Designing a nanobody against a Xanthomonadaceae DNA-binding protein

The target is a DNA-binding protein from Xanthomonadaceae, or possibly one domain of it: MQQPAPGLDLNRKVRAAFIAQGTTLKGWCRDNDIRFSNARECLIGSRNGPKSQALRARIIKASGMRAAA

The starting nanobody, numbered sequentially along its chain, is: EVQLVESGGGLVRAGGSLRLSCAASLRSFTLSIMAMGWFRQDPGKEREFVAAIIWSDGDTSYPDSVKGRFTISKDNARNAVYLQMNNLKPEDTAVYYCAVVVLDTSTDELYLYWGQGTQVTVSS

Predicted complex (target, then binder):
Amino acid sequence: MQQPAPGLDLNRKVRAAFIAQGTTLKGWCRDNDIRFSNARECLIGSRNGPKSQALRARIIKASGMRAAA
Amino acid sequence: EVQLVESGGGLVRAGGSLRLSCAASLRSFTLSIMAMGWFRQDPGKEREFVAAIIWSDGDTSYPDSVKGRFTISKDNARNAVYLQMNNLKPEDTAVYYCAVVVLDTSTDELYLYWGQGTQVTVSS
């Protein structure tokens, strides 16, 4: 199972996915006690250690995005 | 400027099907569709998410209440999205709104635009 690559495209898709479902990434972060800046950096890839990779996967799952077949 | 044109609502008996359509018109070359979807609303209640599709890869999302019965699809050439609603139930009765999430590539800002809504009524 291949996760999406971090970067600007992933950040834009994830933010758009939350909005399309009636929420926001910022709101999800607040509800889950996650700093918005950390979420953004994990999605863009400027933070990419093991904790950042786990957070990225968690955010992608929460956004409802799925890996393409 | 973004305009949405919706169609396909109406009255149907329980167990029936309807297909909603929505086309987006973008008036600027800096605008890009990121996602489209459908929400619904009963009078006096908040809008409820129904379906979304990510424009770039076709990834979809649905709440449990419609999963397996509703299917969202897109037509990239027409900037259009469709909602196939099968096995309709009286609780699906609502005004259905098309929504589009648009990126302005010049500012990196995302915007949400709504259609005017189309009534779907499911009778027993």
């Amino acid at each position: 199972m291949q996760q999406p690559a971090p970067g600007l495209d992933l950040n834009r898709k994830v933010r758009a996915a939350f909005i399309a479902q009636g929420t926001t990434l910022k709101g999800w972060c607040r509800d889950n006690d996650i700093r918005f800046s950390n979420a953004r950096e994990c999605l863009i890839g400027s933070r990419n250690g093991p904790k950042s990779q786990a957070l990225r996967a968690r955010i992608i799952k929460a956004s409802g995005m799925r890996a393409a077949a | 400027e973004v305009q949405l044109v919706e169609s396909g609502g109406g009255l149907v008996r329980a167990g029936g099907s309807l297909r909603l359509s929505c086309a987006a018109s973008l008036r600027s070359f800096t605008l890009s569709i990121m996602a489209m979807g459908w929400f619904r609303q009963d009078p006096g209640k908040e809008r409820e998410f129904v379906a979304a599709i990510i424009w770039s890869d076709g990834d979809t999302s649905y709440p449990d209440s419609v999963k397996g019965r509703f299917t969202i699809s897109k037509d990239n050439a027409r900037n259009a999205v469709y909602l196939q609603m099968n096995n309709l139930k009286p609780e699906d009765t609502a005004v259905y709104y098309c929504a589009v999430v648009v990126l302005d590539t010049s500012t990196d800002e995302l915007y949400l635009y709504w259609g005017q809504g189309t009534q779907v009524t499911v009778s027993s």

All structures and binding outcomes here are computed predictions, not experimental measurements.

The first variant is D57E/D108S. The binder's D57, in CDR2, forms a salt bridge with target K13, while D108, in CDR3, pairs with target R12 and R15. Together the swaps are predicted to boost binding, and both are kept. E57 retains the bridge and also lies against the lysine, while S108 hydrogen-bonds to target R12. Binder I54 gains contact with target M65, and binder S61 with target Q21. Glutamate's extra reach may help, but neither swap can be credited alone.

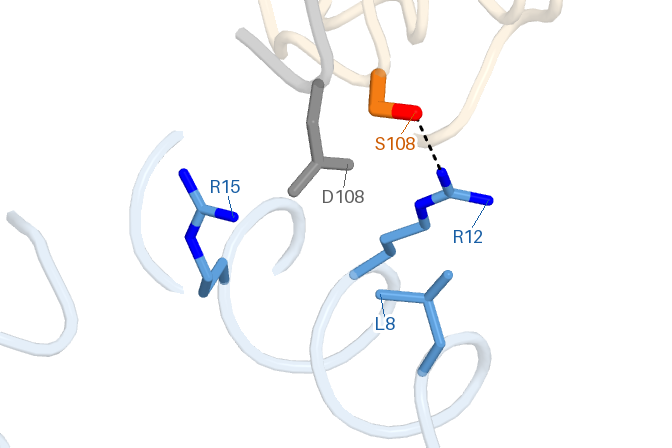
D108S is shown with the old side chain in gray, the new one in orange, and target L8, R12 and R15 in blue. In every panel, a dashed line is a polar contact in that particular model; the discussion ignores those that don't recur across predictions.

S108W/L110W puts two tryptophans into CDR3, replacing that serine and a leucine that rests on target R15, A16 and I19. This is predicted to diminish binding sharply, and the pair is dropped. The nanobody can no longer be placed reliably, so there are no contacts to read. The rings may be too bulky to fit against the target helix.

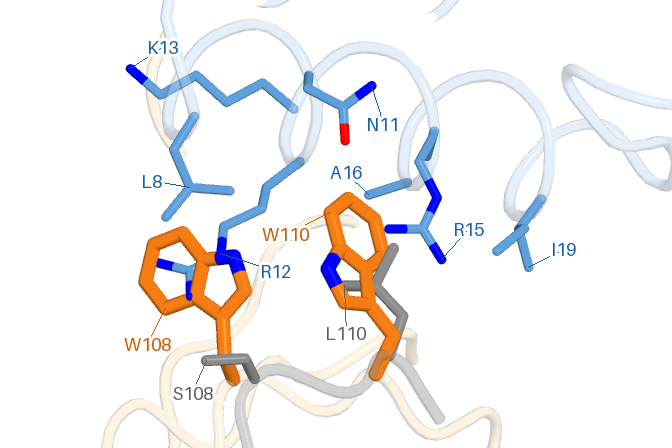
S108W/L110W is laid onto the earlier design's pose beside target R12, R15, A16 and I19.

E109R reverses the charge of a CDR3 residue that has no stable contact with the target. Predicted binding is essentially unchanged, so E109 stays. The arginine finds no lasting partner either, which probably explains why either charge is tolerated.

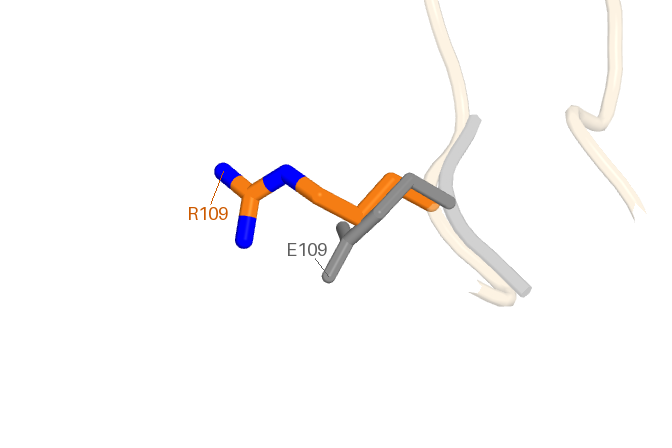
E109R is shown with no target residue close enough to draw.

F29S/I54T/D59Y spans two loops. F29 in CDR1 has no regular partner, and I54 in CDR2 touches target A17 and M65. D59, also in CDR2, lies against target M65 and R66, making a salt bridge and a backbone hydrogen bond with the arginine. The combination is predicted to boost binding and becomes the best design so far. S29 remains out of contact, T54 keeps only target M65, and Y59 spreads across target M65, R66 and A67. A broad ring may suit this loop better than a charge, although the three swaps are not separated here.

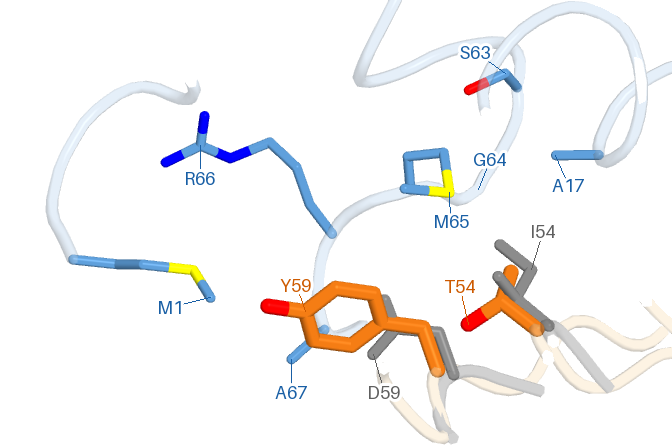
I54T and D59Y are shown with target A17, M65, R66 and A67.

M34E/Y59D/S108D introduces three acids. M34 in CDR1 sits against target R12, K13 and A16, while binder Y59 covers the target loop and binder S108 hydrogen-bonds to target R12. The set is predicted to diminish binding greatly and is discarded. E34 bridges to target R12 and still meets A16, but loses K13. D59 regains its polar bonds to target R66 but misses A67, binder D108 has no steady partner, and binder T54 loses target M65. The salt bridges apparently cannot make up for the lost contacts.

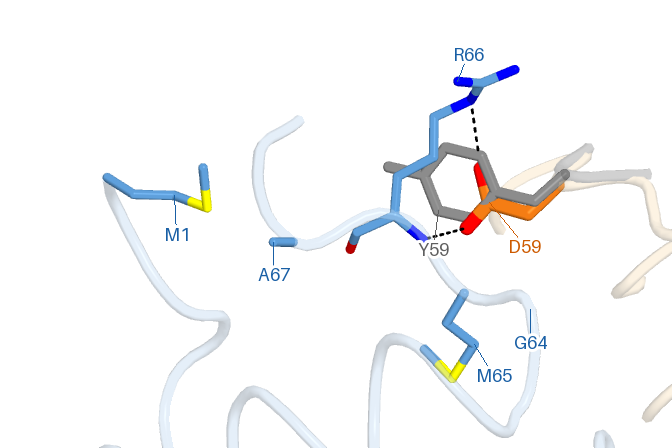
Y59D is shown beside target M65, R66 and A67.

S108Y alone replaces the serine that hydrogen-bonds to target R12. Predicted binding is much diminished, so the serine stays. The tyrosine leans on that arginine without making the bond. Both side chains carry a hydroxyl, but this site seems to need it close to the backbone, on a small residue.

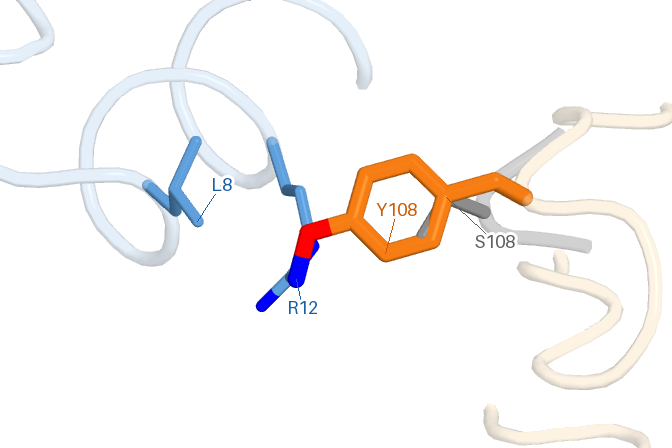
S108Y is shown next to target L8 and R12.

M34I/S61G changes the methionine lying on target R12, K13 and A16, along with the CDR2 serine touching target Q21. The swaps are predicted to diminish binding severely, and neither is kept. No dependable binding arrangement emerges. Branched isoleucine may fit the helix less well than flexible methionine, or glycine may loosen CDR2, but there are no contacts to decide between these ideas.

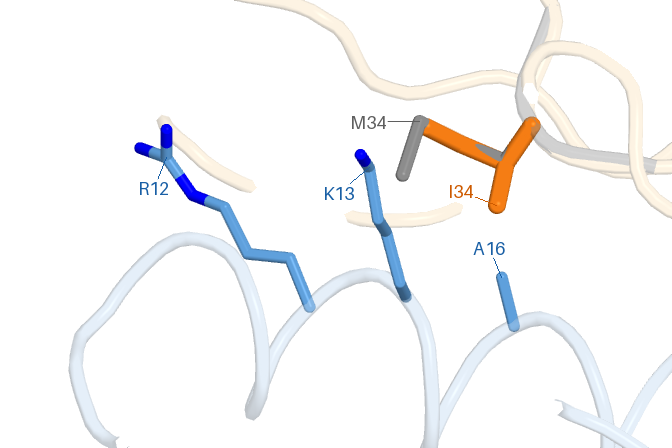
M34I is laid onto the earlier design's pose with target R12, K13 and A16.

E57Y/Y59H alters two CDR2 residues. E57 bridges to target K13 and also touches M65, while Y59 covers target M65 through A67. The prediction is strongly diminished binding, and the variant is set aside. Y57 only grazes the lysine. H59 contacts target R66 and hydrogen-bonds to its backbone, but binder positions 54, 57 and 59 all lose target M65. Giving up both the charge pair and this hydrophobic contact is the likely cost.

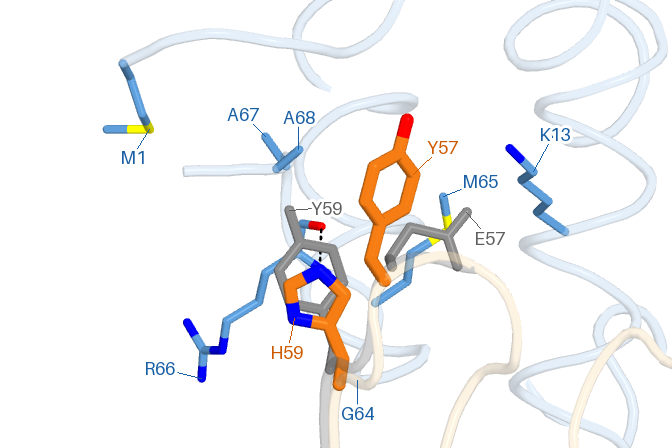
E57Y/Y59H is shown with target K13, M65, R66 and A67.

L110M exchanges the CDR3 leucine on target R15, A16 and I19 for a longer, unbranched side chain. Binding is predicted to hold about level, and leucine is retained. Methionine keeps the same partners and adds target R12. Either aliphatic residue seems to cover this patch adequately, with little to gain from the extra reach.

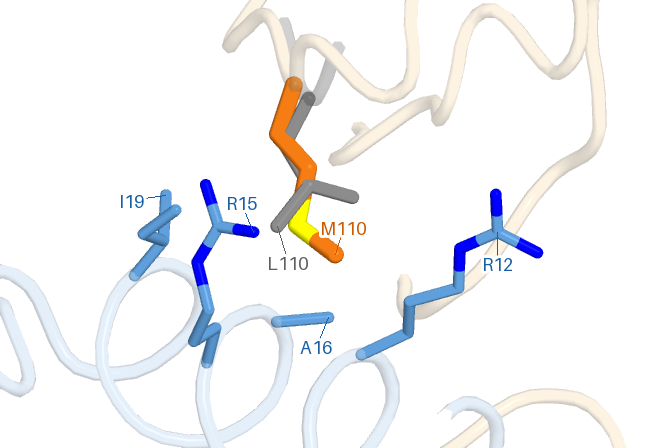
L110M is shown against target R12, R15, A16 and I19.

Y59L/L103S/L112F changes the tyrosine on the target loop and two CDR3 leucines, L103 against target R12 and L112 against target I19. These swaps are predicted to diminish binding substantially and are not carried forward. L59 misses target A67, S103 only brushes target R12, and F112 still meets target I19. Binder L110 picks up target R12, but binder S108 loses its hydrogen bond, and binder T54 and E57 lose target M65. The smaller residues at 59 and 103 may loosen both ends of the interface, though no single swap can be blamed.

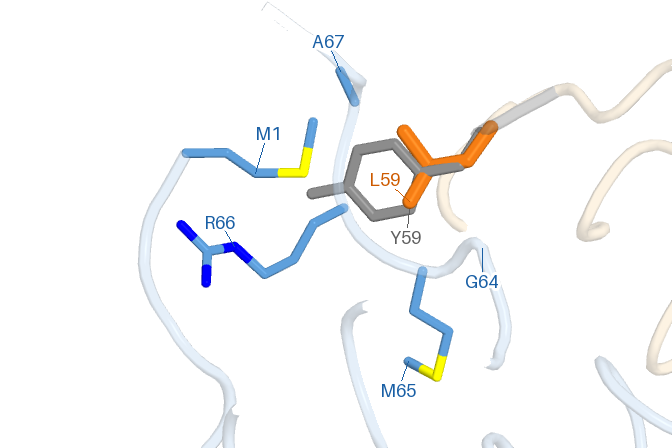
Y59L is shown near target M65, R66 and A67.

Y59D by itself restores the starting aspartate where tyrosine covers target M65, R66 and A67. This one swap is predicted to diminish binding steeply, so Y59 remains. Aspartate still touches target M65 and R66 and bonds to the latter's backbone, but it misses A67, and binder T54 again loses target M65. This isolates the value of the tyrosine in the present design and suggests that covering the loop matters more than the hydrogen bond.

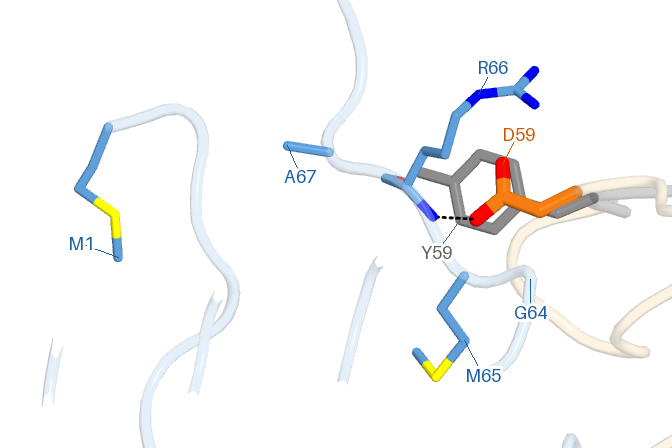
Y59D is shown alongside target G64 through A67.

S61T/S108A adds a methyl group to the serine touching target Q21 and removes the hydroxyl bonded to target R12. Modelled binding is heavily diminished, and both serines stay. T61 makes only glancing contact with target Q21, S63 and G64, and A108 hardly reaches the arginine. The missing hydrogen bond is a plausible cause, though a poorer fit at 61 could contribute.

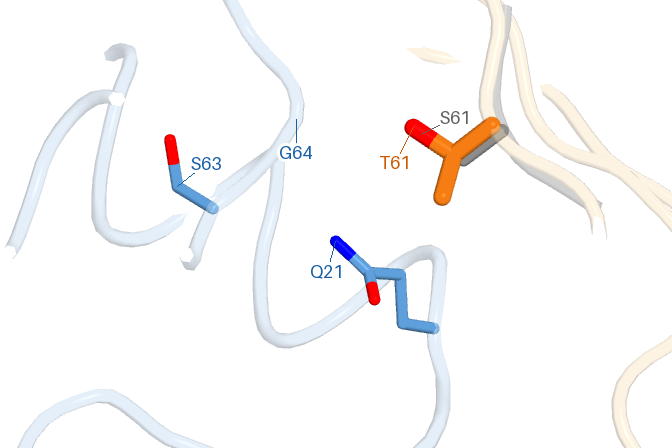
S61T is shown with target Q21, S63 and G64.

T107D places an acid at a CDR3 position with no persistent target contact. The swap is predicted to boost binding and joins the best design so far. D107 has no steady partner either, so the contacts do not explain the gain. Longer-range attraction to the target's basic helix, or an effect on the shape of CDR3, is possible.

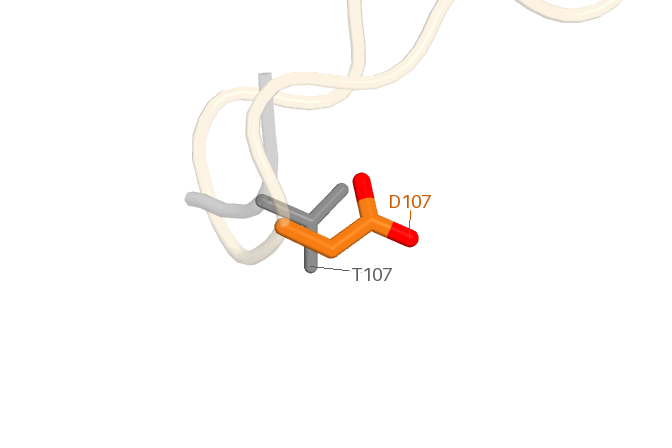
T107D is shown without target residues, as none lies close enough.

T60Y/S61T changes neighbours in CDR2, where T60 skims target A68 and S61 touches target Q21. There is little difference in predicted binding, and neither swap is adopted. Y60 now rests on target A68, to no evident benefit, and T61 maintains the contact with target Q21. Threonine's acceptability here points toward S108A as the trouble in S61T/S108A, although the surrounding sequence differs.

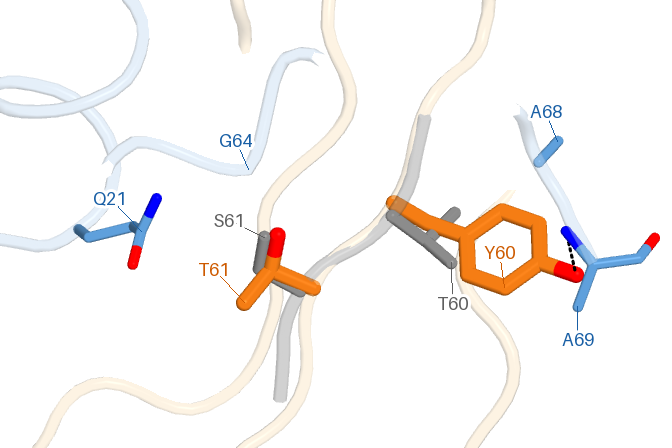
T60Y/S61T is shown with target Q21, G64, A68 and A69.

W55Y/S56E/S61R also lies within CDR2. W55 has no consistent partner, S56 just reaches target K13, and S61 meets target Q21. The trio is predicted to diminish binding drastically and is rejected. The modelled complex is too uncertain to assign contacts. A long arginine at 61 might crowd the interface, or the tryptophan might support the binder's own loop.

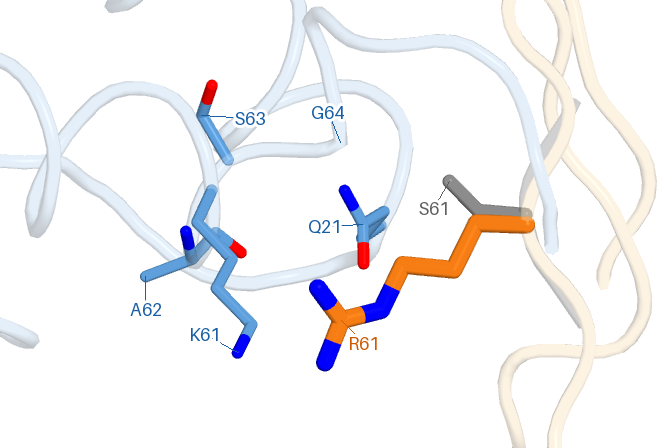
S61R is laid onto the earlier design's pose near target Q21 and K61 through G64.

S56E/S61R/D104S changes the same serines, by target K13 and Q21, together with a CDR3 aspartate that makes no steady contact. Predicted binding is diminished by a wide margin, and the variant is dropped. E56 forms a salt bridge with target K13, R61 lies against target Q21, and binder S104 stays unengaged, while binder E57 loses target M65. These modest shifts do not fully explain the loss. Suspicion falls on S56E and S61R, both shared with the previous variant, but neither is tested alone.

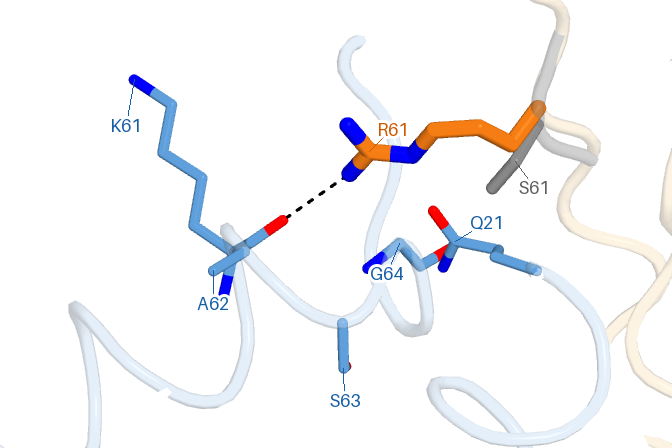
S61R is shown beside target Q21, S63 and G64.

The best design overall carries F29S/I54T/D57E/D59Y/T107D/D108S, which together are predicted to boost binding greatly over the start, with a confidently modelled interface. Its sequence is: EVQLVESGGGLVRAGGSLRLSCAASLRSSTLSIMAMGWFRQDPGKEREFVAAITWSEGYTSYPDSVKGRFTISKDNARNAVYLQMNNLKPEDTAVYYCAVVVLDTSDSELYLYWGQGTQVTVSS

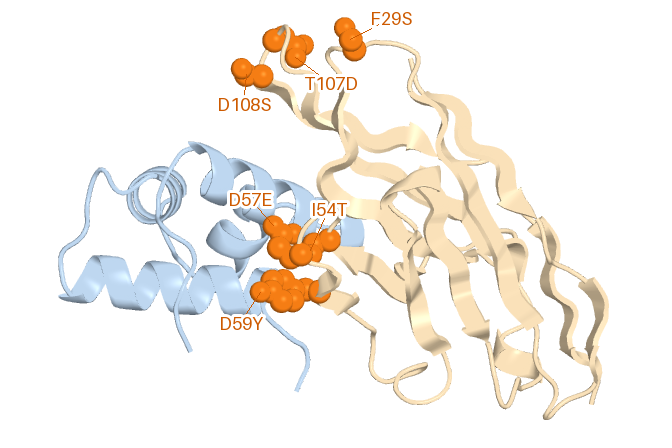
The whole final complex is shown with the target in pale blue, the binder in pale orange, and side chains that differ from the start as orange spheres.

The predictions favor a binder that covers the target's helical face from R12 to Q21 with hydrophobic side chains. Binder M34, V101, L103, L110 and L112 do much of this, with leucine or methionine serving equally at 110. Binder A52 and the framework residues F39 and F49 meet target A20 through G22, though they, like binder V101, are never varied. Around this core, the preferred binder residues are tyrosine at 59 across target M65 to A67, glutamate at 57 reaching target K13, and a small serine at 108 hydrogen-bonding to target R12. Aspartate at 107 helps without steady contact, and a small polar residue seems to suit 61.

The predictions argue against aromatic bulk at 108 and against trading the tyrosine at 59 for a smaller residue. Less certainly, because the swaps come in groups, they disfavor replacing binder M34 or E57, tryptophan at 110, and glutamate at 56 combined with arginine at 61. Although this target surface is basic, an added salt bridge does not by itself improve predicted binding, and the better designs keep close contact with both the helix and the loop at target M65.